# Minibinder substitutions against a bacterial DUF433 domain-containing protein

The target was a DUF433 domain-containing protein from bacteria.

Target sequence: MQLEDYFNVLAPNDIRLKGSRIGIETILYDYIYRDRTPEEIAKIYTSLTLEQVYATILYYLHNQESISQYIADWLEWGHQQRQAQARNPHPAAARLQKLREQQKAEKKGYEPQVSHG

Starting binder sequence: MSKRETYVLMLEIIAGLTEAMRKAGKVSDKRAAQALAVVERFLRSKDKTDETYEKALSRVLEVLKN

Co-folded model of the target and the binder:
């Protein structure tokens, strides 16, 4: 067997498990940064087998430099998307925010709450 | 992580893969036990290098192939 046989490489930045839409970054984020065991990961992502989870971790360990860069690029892309959305919010979110501000202005004694997560 | 610790982790992950394949019926109990014996031999050895790891890995993958 070959480890590459577990994966569909759709692009250099898009490696997924065969039979699933789940990318290796999802499994590896949970393993590396969330300290999840392979068994816990397989329970969270029920479309994956435990075999697929272990194979993904082994693939990462065999290709640590390239896969670590893959994950770093994915994390950076996500950060940039969040920053872009904060500057130019989705039109639905902007409409919702405007409605909430209008409701606060129309209701007496209502103090605004700001949540940044 | 030291290079030795990385090799140990890799073979521990291979042992987990072997057990998962056995439970899924993709490898026999006998073949899984042979693969795990290779892993155990490497984990007990004092000589953990790229060369000894690659030999252990190659042996495990050959055992799991059938």

All structures and outcomes described here were computed by prediction, and none was measured.

## Variant 1: p.Lys65Gly

With p.Lys65Gly, computed binding went up relative to the starting design. Binder Lys65, at the end of helix 3, only grazed target Met1, and glycine did the same. Elsewhere, binder Met10 lost its packing against target His62. These contacts did not explain the gain. The substitution was kept, and this variant became the running best.

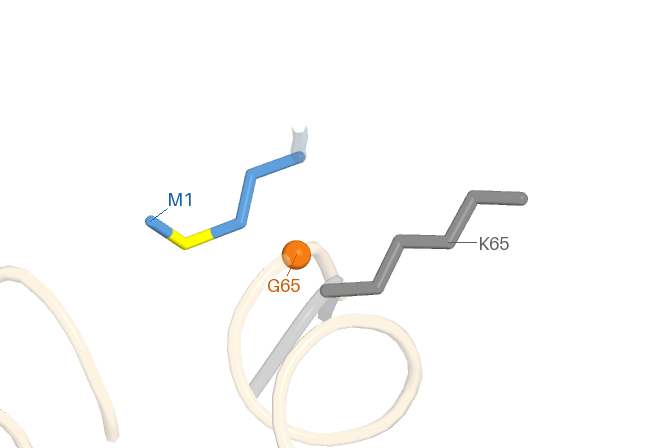
Binder p.Lys65Gly beside target Met1, with the old side chain in gray, the new residue in orange and the target in blue. In every panel, a dashed line is a polar contact in that particular model; a bond that most other predictions lack is treated as absent in the text.

## Variant 2: p.Ile14Ala

The p.Ile14Ala substitution sent computed binding up sharply. In binder helix 1, Ile14 had rested against target Leu58, which the smaller alanine hardly reached. In exchange, binder Tyr53 gained a hydrogen bond to target His62, and binder Leu64 packed against target Met1.

Both gains were in helix 3, which suggested that the bulky, branched isoleucine had kept another part of the binder from settling onto the target. A hydrophobic contact can look useful in isolation and still cost more than it supplies. Ala14 joined Gly65 in the running best.

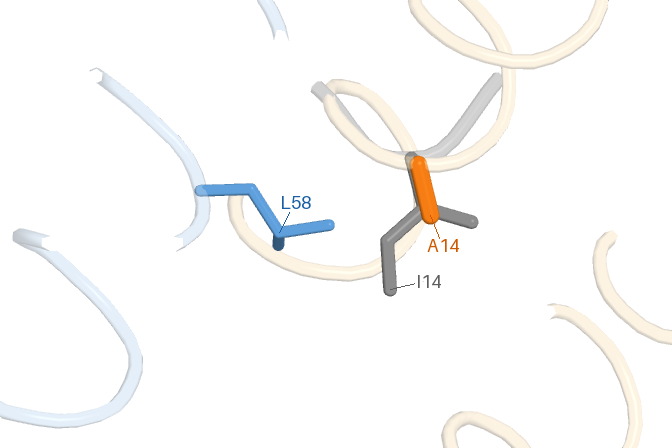
Binder p.Ile14Ala with target Leu58.

## Variant 3: p.Ile13Val

Computed binding stayed about level with p.Ile13Val. Binder Ile13, in helix 1, lay against a hydrophobic patch formed by target Tyr54, Ile57, Leu58 and Leu61. Valine, one carbon shorter but similarly branched, gave up Tyr54 and held the rest. The remaining aliphatic packing was apparently sufficient, but with no gain, the running best retained Ile13.

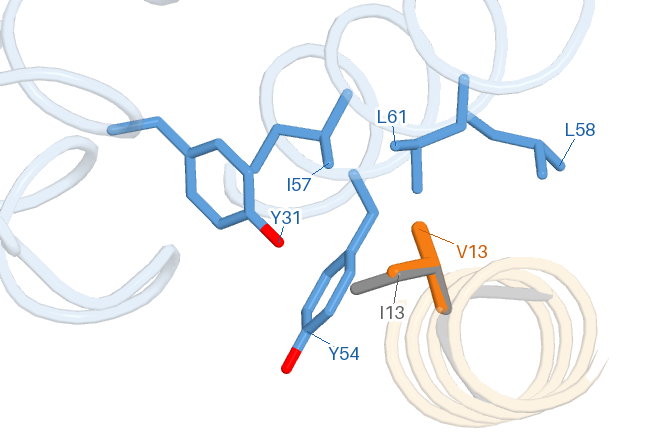
Binder p.Ile13Val among target Tyr31, Tyr54, Ile57, Leu58 and Leu61.

## Variant 4: p.Leu9Phe

After p.Leu9Phe, computed binding went down steeply. Leucine and phenylalanine at this helix 1 position both packed against target Leu61, but in the variant, binder Ile13 lost its contact with target Tyr54. That loss alone was an unlikely explanation, since valine at position 13 had shed the same contact harmlessly. The rigid ring may have disturbed how the helix sat more generally. Leu9 stayed.

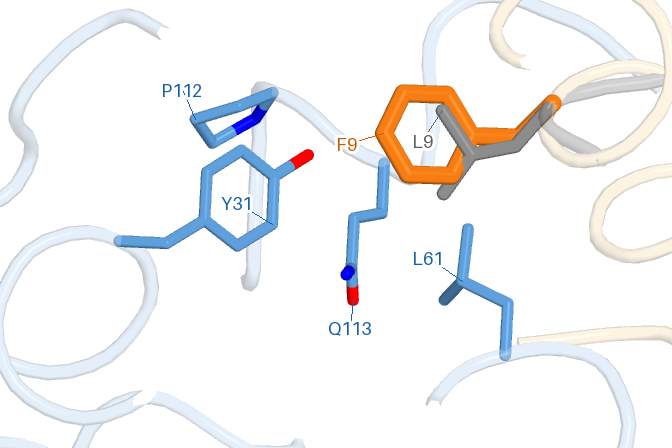
Binder p.Leu9Phe with target Tyr31, Leu61, Pro112 and Gln113, the old binder superimposed on the new pose.

## Variant 5: p.Ile13Trp

Introducing p.Ile13Trp drove computed binding far down. Tryptophan kept the target partners of isoleucine and also reached target Tyr31 and Pro38. However, the binder shifted its pose, and binder Leu57 came away from target Leu58. The indole was probably too large to fit the patch comfortably, so a wider reach did not make a better interface. The substitution was dropped.

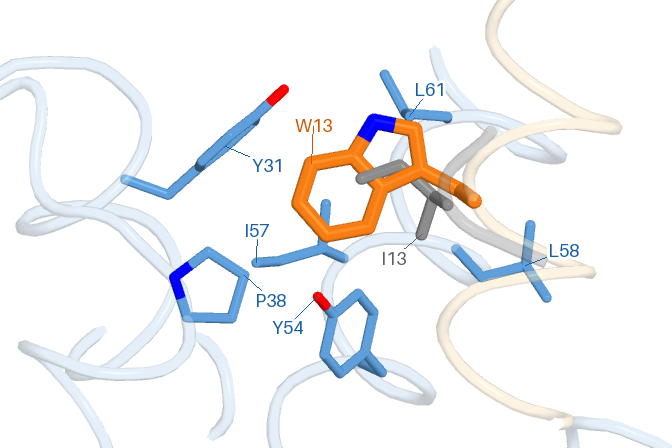
Binder p.Ile13Trp with target Tyr31, Pro38, Tyr54, Ile57, Leu58 and Leu61.

## Variant 6: p.Leu57Met

Computed binding went down with p.Leu57Met. Binder Leu57, in helix 3, sat against target Leu58 and His62, and methionine preserved that arrangement. Further along the helix, though, binder Leu61 lost its packing against target Leu3. In this background, the longer, more flexible side chain may have altered how helix 3 met the target's N-terminal region. The running best kept Leu57.

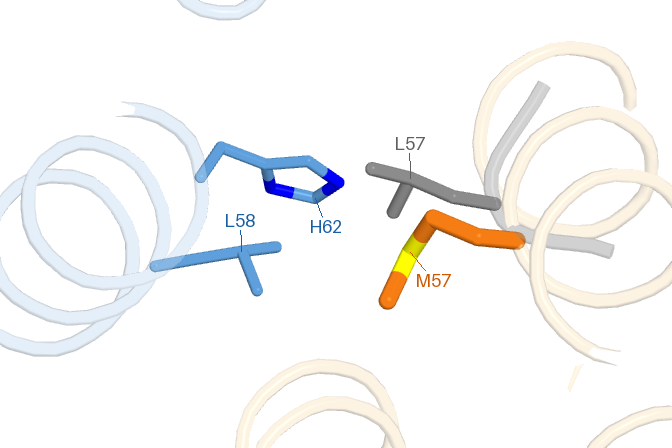
Binder p.Leu57Met next to target Leu58 and His62.

## Variant 7: p.Leu9Lys

The p.Leu9Lys substitution left computed binding essentially unchanged. Where binder Leu9 had packed against target Leu61, lysine only brushed that residue and target Tyr31. Close hydrophobic packing at position 9 therefore seemed dispensable. Read alongside the phenylalanine result, this suggested that a flexible chain able to turn toward solvent was easier to accommodate than a ring. Lysine was not carried forward.

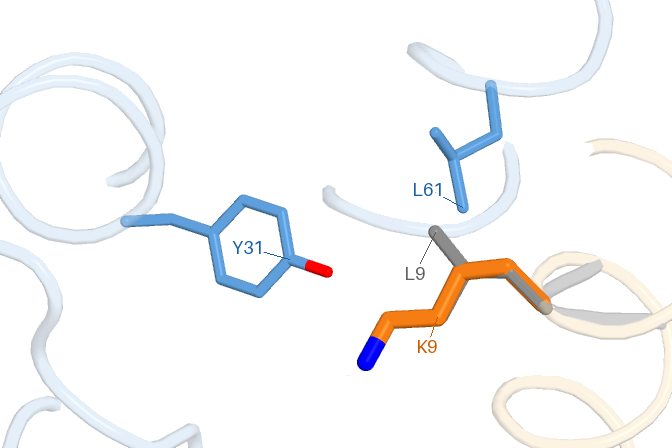
Binder p.Leu9Lys near target Tyr31 and Leu61.

## Variant 8: p.Lys26Phe

With p.Lys26Phe, computed binding fell a long way. Binder Lys26, a loop residue, had both packed against target Glu51 and formed a salt bridge with it. Phenylalanine maintained the packing but had no charge to offer. The likely cost was the lost ion pair, which left a nonpolar ring beside the target's carboxylate. Lys26 was retained.

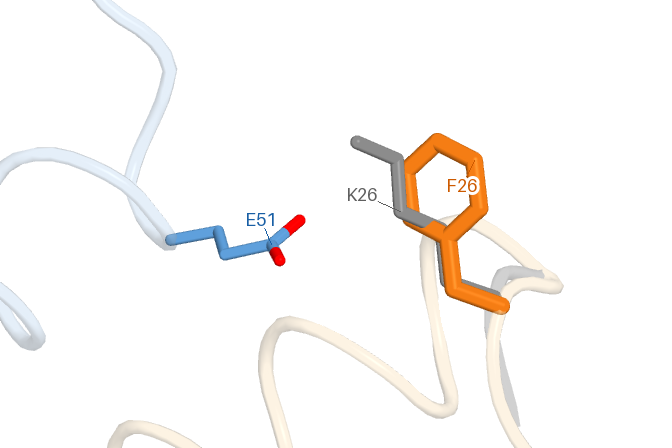
Binder p.Lys26Phe beside target Glu51.

## Variant 9: p.Lys26Tyr

Substituting p.Lys26Tyr also took computed binding far below the running best. Tyrosine lay against target Glu51 without the salt bridge that lysine had made. Its hydroxyl can in principle donate a hydrogen bond to a carboxylate, but no such bond appeared in the model. Adding polarity to the ring seemed no replacement for a positive charge, and lysine again stayed.

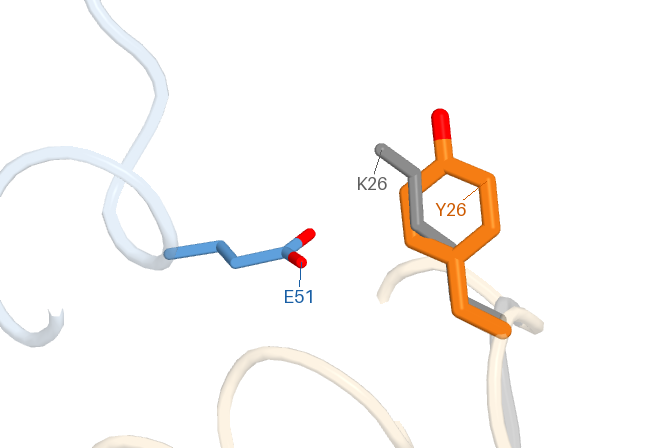
Binder p.Lys26Tyr beside target Glu51.

## Variant 10: p.Met21Ile

For p.Met21Ile, computed binding held roughly steady. Binder Met21, in helix 1, contacted target Met1 and Glu51, as did isoleucine. Binder Leu57 lost its packing against target Leu58, with no evident net penalty. Position 21 appeared to accept either a linear or a branched hydrophobic side chain of about this size. The running best remained as it was.

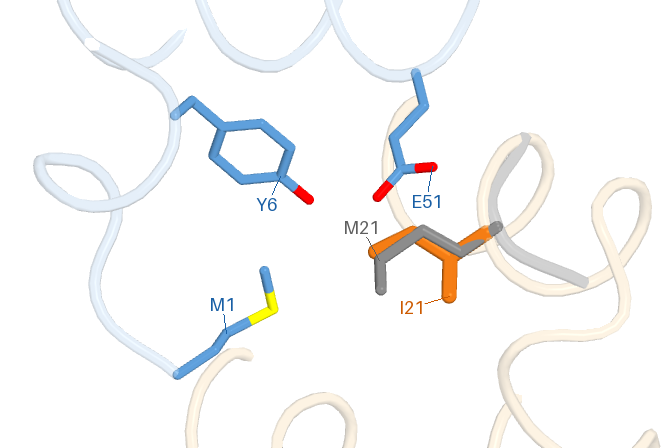
Binder p.Met21Ile with target Met1, Tyr6 and Glu51.

## Variant 11: p.Met10Ala

Computed binding went up with p.Met10Ala. In the running best, binder Met10 in helix 1 had packed against target Leu61 and His62, whereas alanine kept only Leu61. Meanwhile, binder Thr6 gained a hydrogen bond to target Gln64, and binder Ala14 now packed against target Leu58.

Those gains lay one helical turn to either side of position 10, so removing the long side chain plausibly let this face of helix 1 approach more closely. Ala10 was carried forward with Ala14 and Gly65 as the new running best.

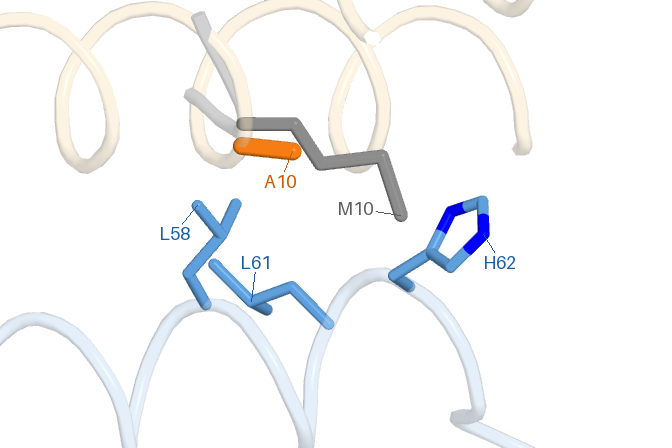
Binder p.Met10Ala with target Leu58, Leu61 and His62.

## Variant 12: p.Leu17Pro

The p.Leu17Pro substitution brought computed binding down severely. Binder Leu17 had nestled against target Glu51, Tyr54 and Ala55. The proline variant could not be placed reliably on the target, so its contacts were unknown. Proline lacks the backbone amide hydrogen that a helix needs, and it may have distorted helix 1 as well as removing leucine's packing. This variant could not separate those effects. Leu17 stayed.

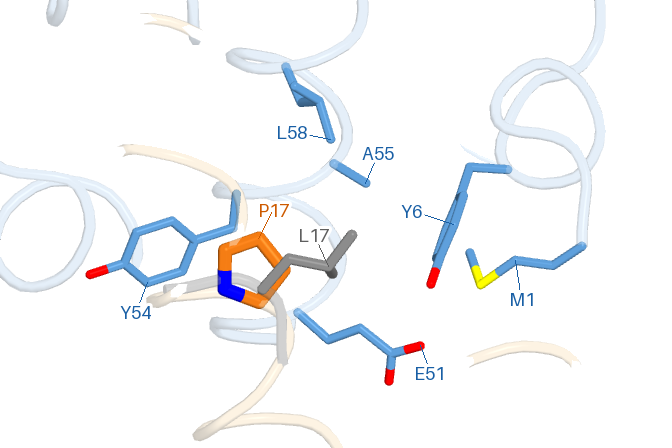
Binder p.Leu17Pro overlaid on the earlier design's pose, with target Met1, Tyr6, Glu51, Tyr54, Ala55 and Leu58.

## Variant 13: p.Ile13Trp

Tried on the running best that now carried Ala10, p.Ile13Trp moved computed binding down. Tryptophan again reached target Tyr31 and Pro38 and held Tyr54, Ile57 and Leu61, but it lost isoleucine's contact with target Leu58. The penalty was milder than in the Met10 background, perhaps because the nearby alanine left more room. Isoleucine still seemed the better shape for the patch and was kept.

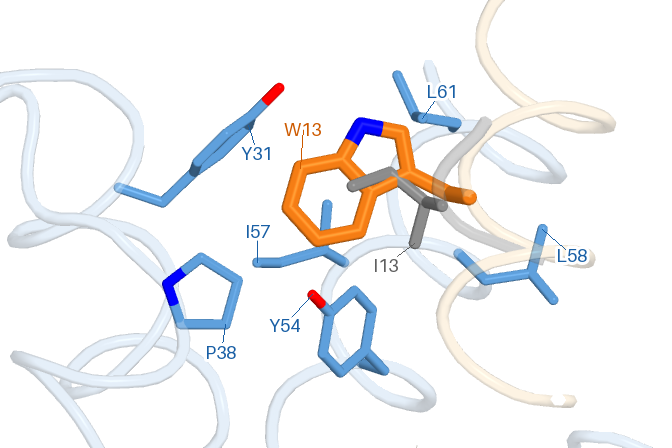
Binder p.Ile13Trp among target Tyr31, Pro38, Tyr54, Ile57, Leu58 and Leu61.

## Variant 14: p.Leu57Met

Repeating p.Leu57Met in the Ala10 background made little difference to computed binding. Methionine, like leucine, packed against target Leu58 and His62. This time binder Leu61 did not lose its contact with target Leu3, which might explain why the earlier penalty did not recur. The effect of a substitution could evidently depend on a residue in another helix. Leu57 remained in the running best.

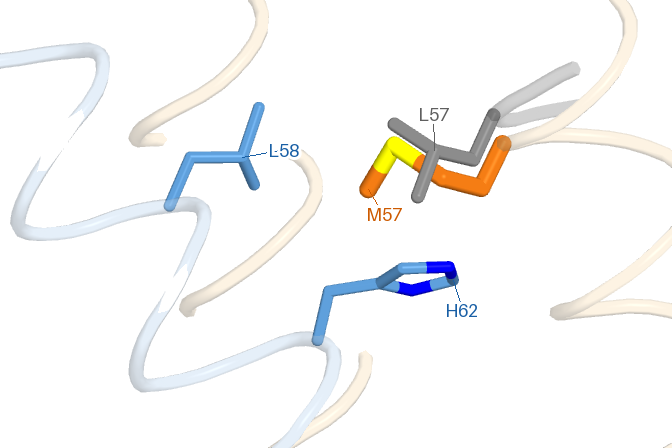
Binder p.Leu57Met with target Leu58 and His62.

## Variant 15: p.Gly16Gln

Computed binding scarcely moved with p.Gly16Gln. Binder Gly16, in helix 1, had made only glancing contact with target Tyr54. Glutamine packed against that tyrosine, and binder Ala20 gained contact with it too. Against this, binder Ile13 lost target Leu61, binder Ala14 lost target Leu58, and binder Ala20 lost target Leu50. The gains and losses seemed to cancel, and Gly16 was retained.

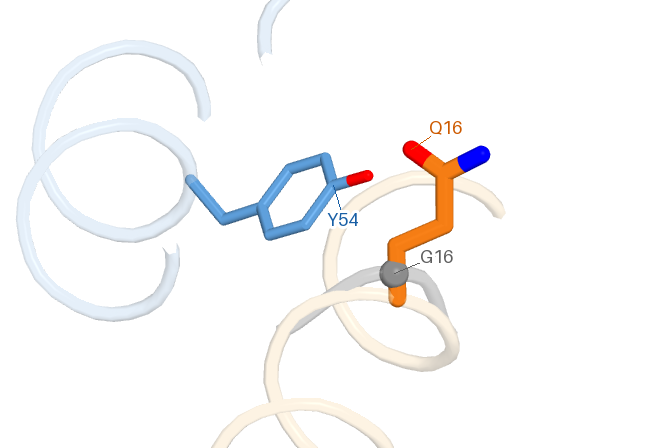
Binder p.Gly16Gln next to target Tyr54.

## Variant 16: p.Lys26Arg

With p.Lys26Arg, computed binding was about the same as for the running best. Arginine reproduced both lysine's packing and its salt bridge with target Glu51. Set against the large losses with phenylalanine and tyrosine, this supported positive charge as the important property at this loop position. Arginine brought no advantage, so Lys26 stayed.

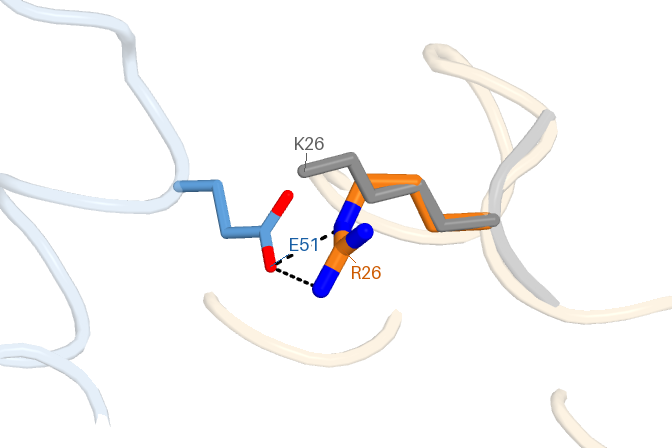
Binder p.Lys26Arg beside target Glu51.

## The overall best: p.Met10Ala + p.Ile14Ala + p.Lys65Gly

Variant 11 was the best design overall. Its computed binding was far above that of the starting design, and its interface was predicted with confidence.

Final binder sequence: MSKRETYVLALEIAAGLTEAMRKAGKVSDKRAAQALAVVERFLRSKDKTDETYEKALSRVLEVLGN

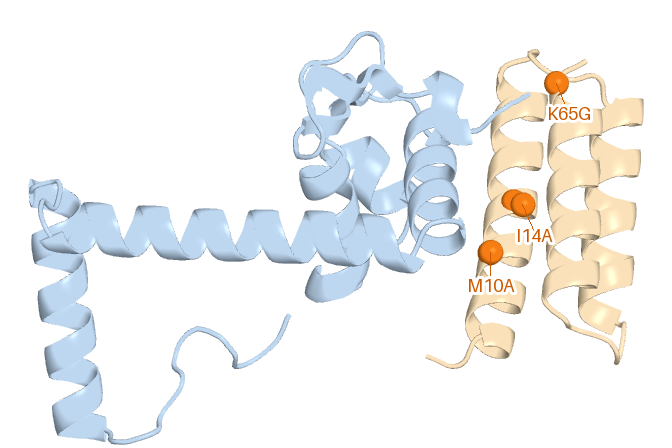
The whole final complex, with the target in pale blue, the binder in pale orange and p.Met10Ala + p.Ile14Ala + p.Lys65Gly marked as orange spheres.

## What the predictions favored against this target

The predictions favored a binder whose helix 1 lay closely along the target's helical surface from Leu50 to Gln64. Medium aliphatic side chains formed the core: binder Ile13 covered target Tyr54, Ile57, Leu58 and Leu61, while binder Leu17 met target Glu51, Tyr54 and Ala55. Binder Ala20 and Met21 extended the packing to target Leu50 and Met1, respectively. Valine was tolerated at position 13, and isoleucine at 21. At binder positions 10 and 14, alanine was preferred to the larger starting residues, probably because it let the surrounding surface fit better.

Around that core, the favored design had a positive charge at binder position 26 to pair with target Glu51, and lysine or arginine served about equally. It also had hydrogen bonds from binder Thr6 to target Gln64 and from binder Tyr53 to target His62. In helix 3, binder Leu57 covered target Leu58 and His62. Binder Leu61 and Leu64 packed against the target's N-terminus, with binder Leu61 adding a backbone hydrogen bond to target Met1. Binder positions 6, 20, 53, 61 and 64 were never varied, so their roles rested on modelled contacts alone. Glycine was favored over lysine at 65 for reasons that remained unclear.

The predictions argued against phenylalanine at binder position 9, tryptophan at 13, proline at 17 and uncharged aromatics at 26. Methionine at 57 was neutral at best. Overall, they rewarded trimming bulk at positions 10 and 14 while preserving the aliphatic core and the salt bridge.